# Side-chain preferences of a minibinder against a YceI-like protein

The target was a lipid/polyisoprenoid-binding YceI-like domain-containing protein from Pedobacter sp. KBW06, and the sequence used may represent a single domain. Its site was largely helical, with adjoining loops, and mixed aliphatic with charged side chains.

Target sequence: MSMTKSNCYSGNFLHSTGILMYAAIAIGCNQSNNTSQPPPALTSKNLYVVYDSVKVHWTAFKTTSKIAVKGTFTNIELKGIKDGQSLKQVLNGSFFTISVSNIFSNNEIRDLRLKTIFFGAMKNPEVISGTLHYKNDIPYLYLKINGIAKEVPLETSFKNNRLKLKASIQLLDFNAVKALAALNAVCFEQHKGADGISKIWDEVEVVGTVLFSDKRQIHN

Starting binder of 68 residues: MFDKKEAMARILSKAENKKSARKVVKEEMKGMSKEDKEALKKYLEKVLKKNGNEETSEVLEMMIKLLS

Here is the predicted structure of the unmutated complex.
């Protein structure tokens, strides 16, 4: 009802009667606010990581038109997972490692270029590691690449017991100039766009996903 | 002095798949001494040992065999 202006408007709210009727409606609407609804029951269910569900997908970019190149890592090790009823309780201070040897882009030559040329030009070229920390209930990633540790903001969503963590990584923040140059030299022609300019971006989008269960998981 | 990592970079810049990698390695070997081939072979064996991907392992094994 968008029309409320008629004679009611010029007739004013009657002082006691109209206000009481209007106040009764407002009180009726606000009486749900006056009854102390119990807070939603905090579930007594623990959240358990389903370890086999942990996946990491990366997207890198090439050419001046920023064409996506996508891949994964096929094995992620987690430590420091705790029992808890919230994501923060379970994940705060947890640690991951990724063996670079498990990079996968569905192209065996690209995978070799990434392993031996790109990562091979870095300090500690065999491992990526990091820690997940909550600051004011917001998770941040403390990520180590090329021997350099940096804090990276995370975008998160949790739906149907699936946690999705998204980060944008700027490889130049990890001092990866040498690695990017080495990779682009090897991929010079593959990184040319229609304008003839060969480019690799230092931005990498990363998405981690994890399923949770209300049943304790076996972690071997 | 032979640089095994630069040799690998040249191979990977020209190769697009296992088949073309075979051809590229054979061509690169024409300029390698026995000692050069052994240095590259040993490097590839270290990469293979750490590798966790079967398709990539097949490429590395093919290259190692050619250098043997």
């Amino acid at each position: 009802m968008s029309m409320t202006k008629s004679n009611c408007y010029s007739g004013n709210f009657l002082h006691s009667t109209g206000i009481l009727m209007y106040a009764a409606i407002a009180i009726g609407c606000n009486q749900s606010n006056n009854t102390s609804q119990p807070p939603p029951a905090l579930t007594s269910k623990n959240l358990y990581v389903v370890y086999d569900s942990v996946k990491v997908h990366w997207t890198a970019f090439k050419t001046t038109s920023k064409i996506a190149v996508k891949g994964t890592f096929t094995n992620i090790e987690l430590k420091g997972i705790k029992d808890g009823q919230s994501l923060k309780q379970v994940l705060n201070g947890s640690f991951f490692t990724i063996s670079v040897s498990n990079i996968f882009s569905n192209n065996e030559i690209r995978d070799l270029r990434l392993k031996t040329i790109f990562f091979g030009a870095m300090k500690n070229p065999e491992v990526i590691s990091g820690t997940l920390h909550y600051k004011n209930d917001i998770p941040y990633l403390y990520l180590k690449i090329n021997g350099i540790a940096k804090e990276v903001p995370l975008e998160t969503s949790f739906k149907n017991n699936r946690l999705k963590l998204k980060a944008s990584i700027q490889l130049l923040d990890f001092n990866a100039v040498k690695a990017l140059a080495a990779l682009n030299a090897v991929c010079f022609e593959q990184h040319k766009g229609a304008d003839g300019i060969s480019k690799i971006w230092d931005e990498v989008e990363v998405v981690g996903t994890v399923l949770f269960s209300d049943k304790r998981q076996i972690h071997n | 002095m032979f640089d095994k990592k630069e040799a690998m970079a040249r191979i990977l810049s020209k190769a697009e798949n296992k088949k073309s990698a075979r051809k590229v390695v054979k061509e690169e070997m024409k300029g390698m001494s026995k000692e050069d081939k052994e240095a590259l072979k040993k490097y590839l064996e270290k990469v293979l040992k750490k590798n966790g991907n079967e398709e990539t392992s097949e490429v590395l094994e093919m290259m190692i065999k050619l250098l043997s």

All structures and binding effects described here were computed estimates, which only experiments could confirm.

At the start, binder residues L12, T56, V59 and L60 gathered around target L112, while binder K50 and N51 made polar contacts with target S101, E126 and K115. Each trial mutated the best design so far, called the incumbent, and was compared with it.

## The helical face and its polar border

The model estimated that L12->Y, in the binder's first helix, greatly diminished binding. Leucine had rested against target L112, R113 and I117, with a backbone hydrogen bond to R113, and tyrosine preserved these contacts. Elsewhere, binder K50 lost its hydrogen bond to target S101, although binder E16 gained one to target Q190 and binder T56 met target E108. The larger ring may have shifted the binder unfavorably, and leucine was retained.

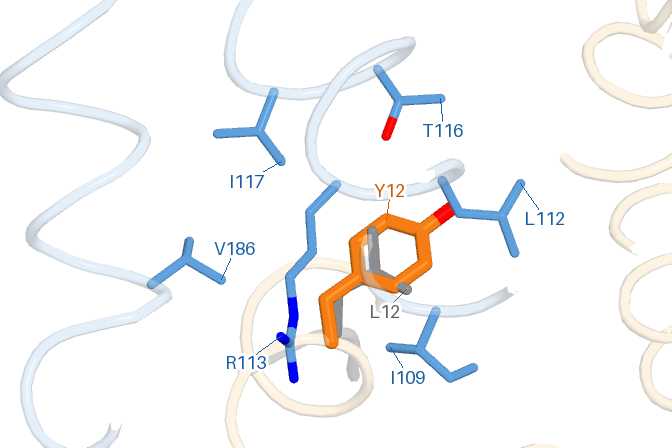
L12->Y beside target L112, R113 and I117, with the old side chain in gray, the new one in orange and target residues in blue. In every panel, a dashed line is a polar contact in that particular model; the description keeps to bonds found in a majority of the models.

When A21->L + N51->D was applied to the binder, predicted binding went up. In the second helix, leucine settled against target I109, which alanine had scarcely reached, while binder A15 lost its packing there. At loop position 51, a hydrogen bond to target K115 became a salt bridge. Binder N53 also gained hydrogen bonds to target D111 and the I103 backbone, and binder T56 met target E108. Hydrophobic burial and charge pairing were both plausible contributors, and the mutations were carried forward together in the new incumbent.

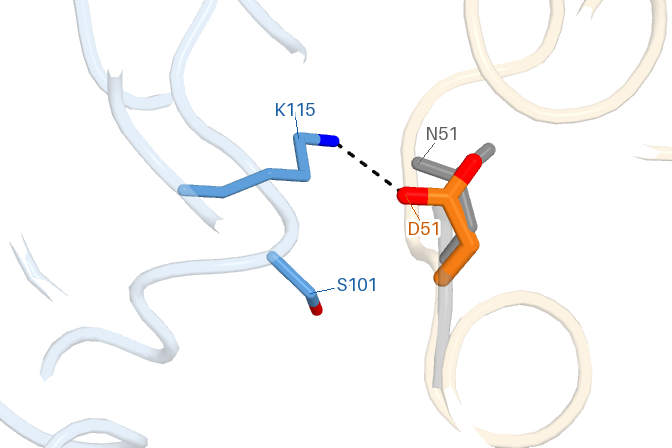
N51->D with target S101 and K115.

For the E16->D variant, the computed affinity declined. This loop glutamate had only grazed target I109 and Q190, and aspartate, with the same charge on a shorter side chain, stayed at the fringe of those residues and R113. The contacts did not explain the decline, and glutamate was kept.

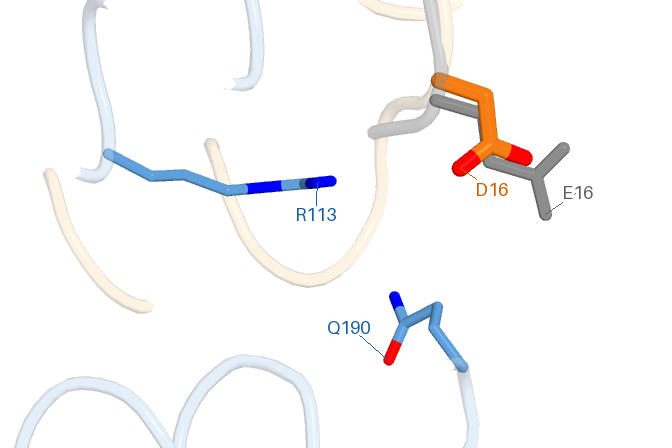
E16->D with target R113 and Q190.

Predicted affinity following Y43->H decreased relative to the incumbent. Tyrosine in the third helix had lightly touched target T116, whereas histidine made no lasting contact. Binder L12, L21 and V47 lost their packing against target R113, I109 and T116, respectively, while binder M8 met target T116 and binder A9 met target I117. This rearrangement suggested that the tyrosine, which was retained, helped to position the binder's helices.

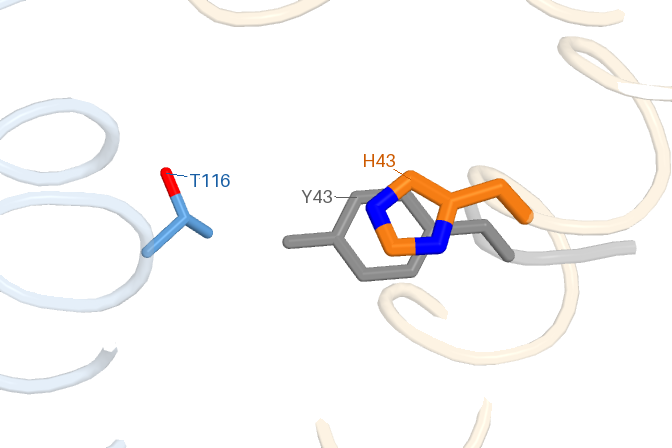
Y43->H with target T116.

## Around target L112 and I117

L12->Y was tried again, now alongside binder L21 and D51, and the model estimated that it sharply diminished binding. Tyrosine kept the packing against target L112, R113 and I117 and the backbone hydrogen bond, but binder T56 lost contact with target D111. Similar results in two backgrounds suggested that this surface accommodated a branched aliphatic side chain better than a long, hydroxyl-bearing ring. The incumbent was unchanged.

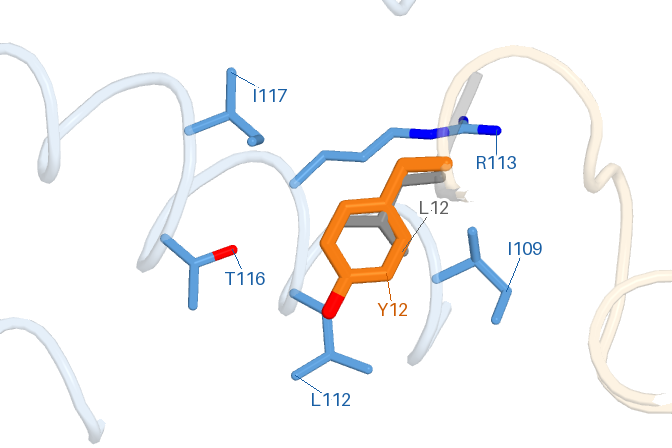
L12->Y among target I109, L112, R113, T116 and I117.

With A9->S + L60->I applied, modelled binding went down steeply. Serine in the first helix, like alanine before it, only skimmed target I117 and V186, and isoleucine in the fourth helix kept leucine's contact with target L112. A hydroxyl near hydrophobic residues or a change in branching could each have been costly, but the contacts did not distinguish them. The pair was discarded.

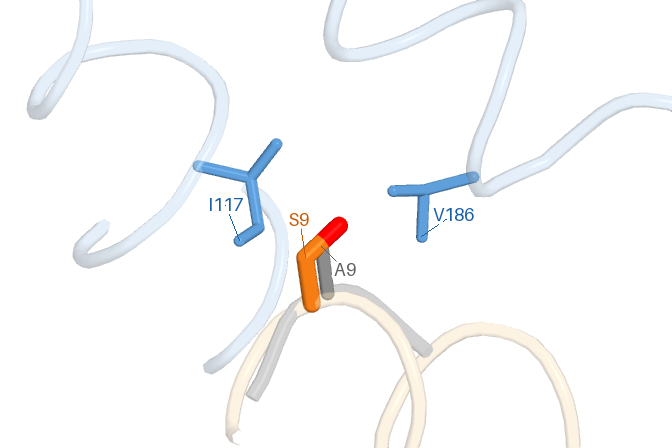
A9->S with target I117 and V186.

For L60->I alone, predicted affinity declined, and leucine stayed. Both isomers lay against target L112, so the cost may have come from subtler differences in shape or from the lower helix propensity of a beta-branched residue. The decline was smaller than that of the double mutant, which implied that serine at binder position 9 had added a penalty.

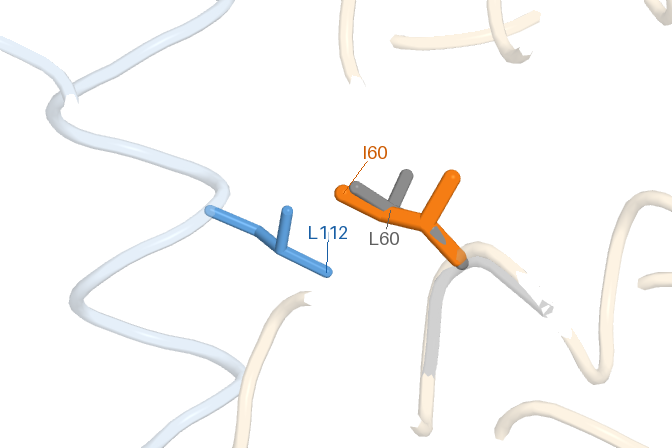
L60->I with target L112.

## The connecting loop and the edges of the site

Computed affinity following D51->N + G52->K decreased greatly against the incumbent. The salt bridge to target K115 reverted to a hydrogen bond. Glycine had formed a backbone-to-backbone hydrogen bond with target S101, whereas lysine merely brushed S101 and N102. Binder N53 also lost its bonds to target I103 and D111, and binder T56 left target E108. Because glycine allows backbone angles that strain other residues, its replacement may have distorted the loop, although the lost charge pair could also have mattered. Neither mutation was kept.

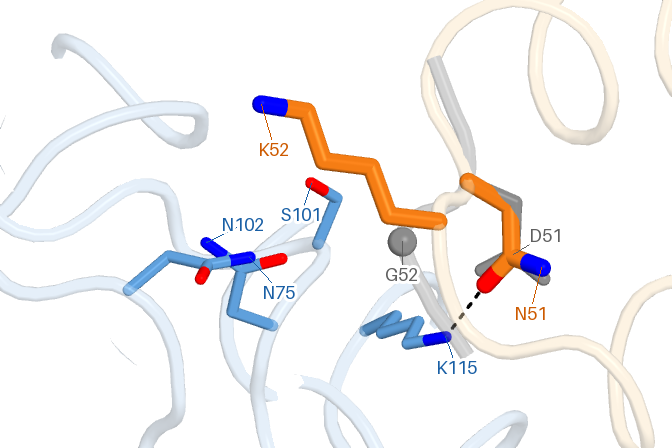
D51->N + G52->K with target S101, N102 and K115, the old binder laid onto the new pose.

According to the model, L12->R + K50->R severely diminished binding. Leucine had covered target L112, R113 and I117, and lysine in the third helix had made a salt bridge with target E126 and a backbone hydrogen bond to S101. The variant could not be placed reliably, so its contacts were unknown. A positive charge beside target R113 was a plausible liability, but the two effects were not separated, and the incumbent stood.

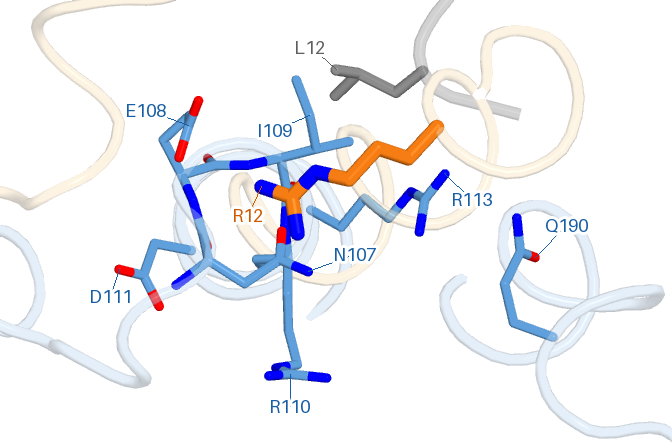
L12->R near target I109, D111 and R113, the variant laid onto the earlier design's pose.

When S13->Y was introduced into the first helix, expected binding fell a long way. Serine had touched target V186, and tyrosine extended to C187 and Q190 as well. Binder M8, A9 and K18 gained contacts with target T116, I117 and E108, respectively. However, binder L12 left target I117, binder L21 left target I109, and binder A15 lost its backbone hydrogen bond to target R113. The ring appeared to gain peripheral contacts at the expense of central ones, and serine was retained.

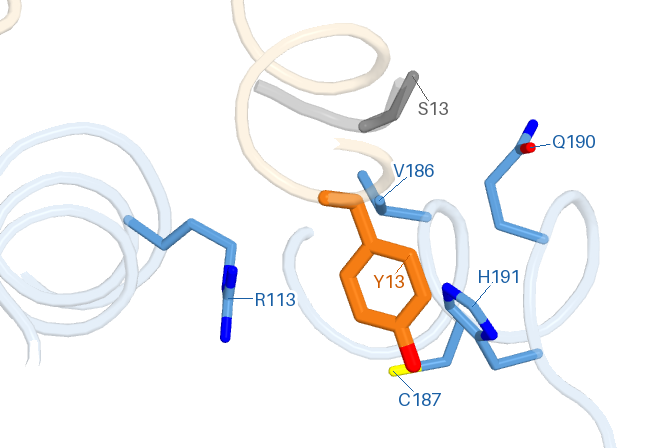
S13->Y with target R113, V186, C187 and Q190.

For the N53->Y variant, modelled affinity declined steeply. The loop asparagine had hydrogen-bonded to target D111 and the I103 backbone, while tyrosine made only glancing contact with target S101 and K115. Binder T56 also lost its packing against target D111. Binder E55 moved away from the like charge of target E108, but any relief was evidently insufficient. The compact amide seemed better suited to this polar patch and was kept.

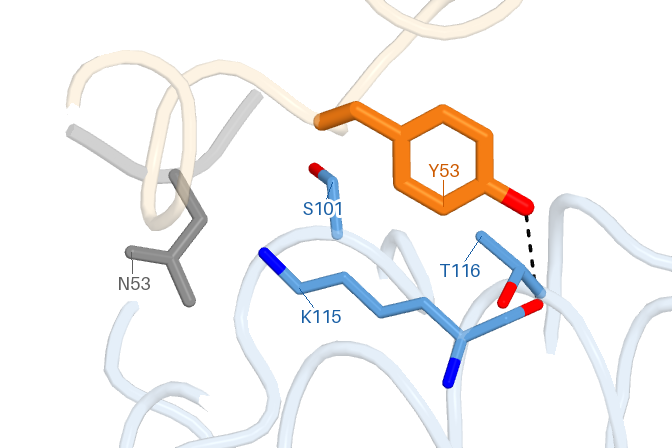
N53->Y with target S101, K115 and T116, the old binder laid onto the new pose.

Predicted affinity following K18->Y + G52->Y dropped far below that of the incumbent. At position 18 in the second helix, both side chains barely reached target E108 and I109. At position 52, tyrosine leaned on target N102 in place of glycine's backbone bond to S101. Both replacements of this glycine had thus removed that bond and accompanied large losses, although neither was tested alone. The pair was not adopted.

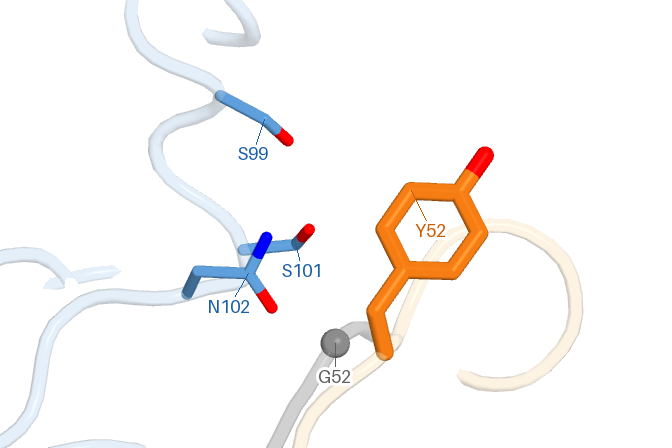
G52->Y with target S99, S101 and N102.

## The binder's first and second helices

The model estimated that K5->F boosted binding. Lysine in the first helix had made no persistent contact, whereas phenylalanine lay across target I117, G120 and A121. Binder M8 also met target T116, although binder L12 gave up target I117. Small residues such as glycine and alanine can leave a shallow nonpolar surface on a helix, which probably suited the flat ring. The mutation joined L21 and D51 in the new incumbent.

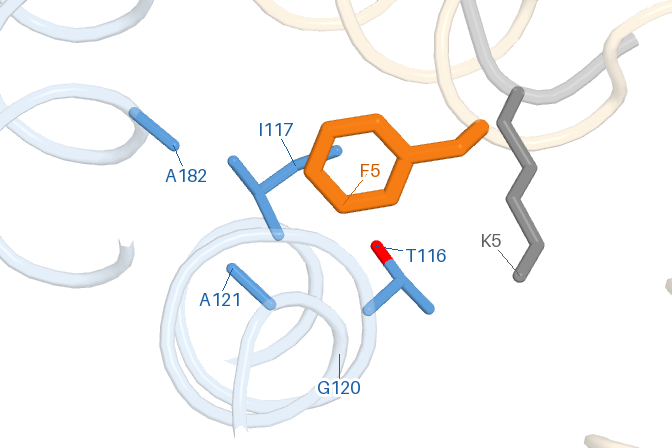
K5->F with target T116, I117, G120 and A121.

When A9->P was applied, computed binding went down. Alanine had only grazed target I117 and V186. Proline packed against I117, as did binder L12 once more, but binder F5 lost its contacts with target I117, G120 and A121. Proline lacks the amide hydrogen needed for helical hydrogen bonding and may have bent the first helix enough to displace the ring. Alanine was retained.

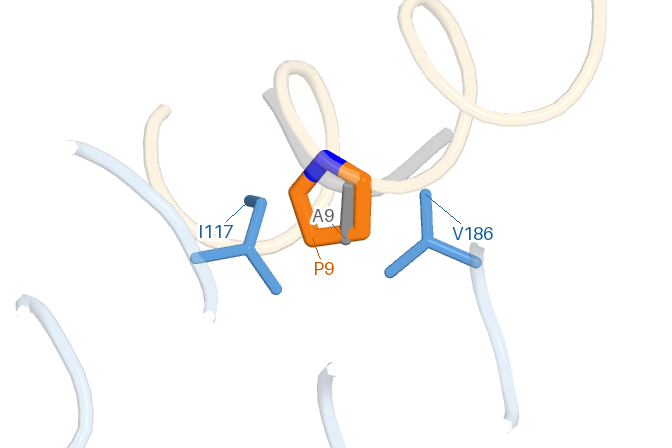
A9->P with target I117 and V186.

For the A15->H + K18->A variant, predicted affinity declined greatly. Histidine at loop position 15 preserved the backbone hydrogen bond to target R113, and position 18 remained marginal to target E108 and I109. Binder L21, however, lost its packing against target I109. Crowding by histidine was one possible cause, but removal of the lysine could not be excluded, and both mutations were dropped.

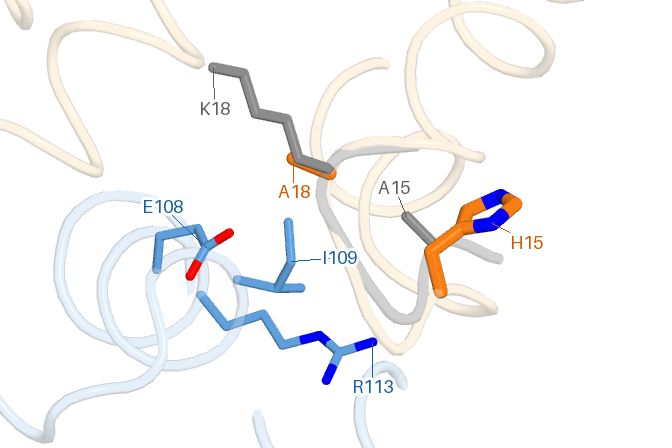
A15->H + K18->A with target E108, I109 and R113.

Modelled affinity following L21->Q decreased sharply relative to the incumbent. Leucine in the second helix had rested on target I109, and the glutamine variant yielded no dependable bound arrangement. A polar amide was presumably a poor partner for isoleucine. This single mutation supported a role for the leucine itself, which was kept.

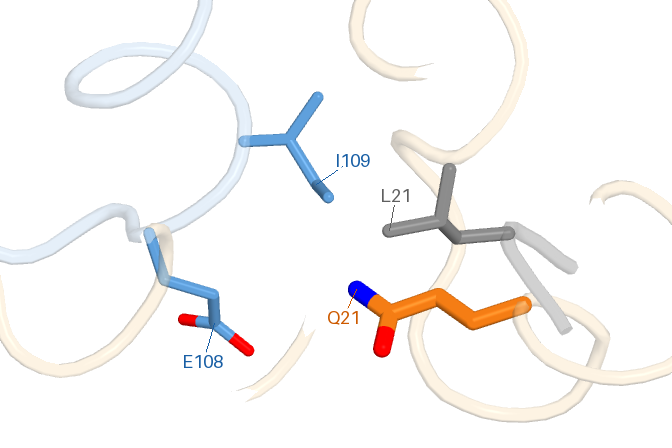
L21->Q with target E108 and I109, the variant laid onto the earlier design's pose.

## The interface as a whole

The best design overall carried K5->F + A21->L + N51->D. It was predicted to bind better than the starting binder, and its interface was modelled with confidence.

Final binder sequence: MFDKFEAMARILSKAENKKSLRKVVKEEMKGMSKEDKEALKKYLEKVLKKDGNEETSEVLEMMIKLLS

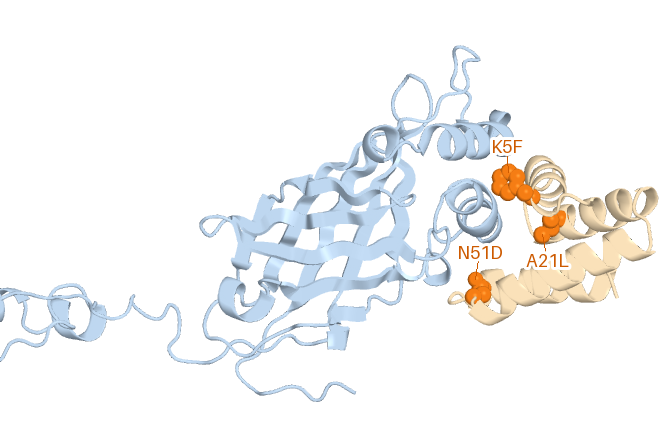
The whole final complex, with the target in pale blue, the binder in pale orange and the side chains changed by K5->F + A21->L + N51->D as orange spheres.

The predictions favored a hydrophobic face matched to the shape of the target's helices. This meant phenylalanine at binder position 5 over target I117, G120 and A121, leucine at 12 against target L112 and R113, leucine at 21 against target I109, and leucine at 60 against target L112. Beside this face they favored a polar loop, with aspartate at binder position 51 paired to target K115, glycine at 52 bonded to the target S101 backbone, and asparagine at 53 bonded to target D111. The evidence for positions 51 and 52 came only from paired mutations.

The predictions disfavored tyrosine at binder positions 12, 13 and 53, glutamine at 21, and proline or probably serine in place of alanine at 9. Even modest substitutions at 16, 43 and 60 carried a computed cost. New contacts alone were not enough, and the predictions favored adding hydrophobic side chains where the target had been scarcely reached while leaving most of the existing packing and hydrogen bonds in place.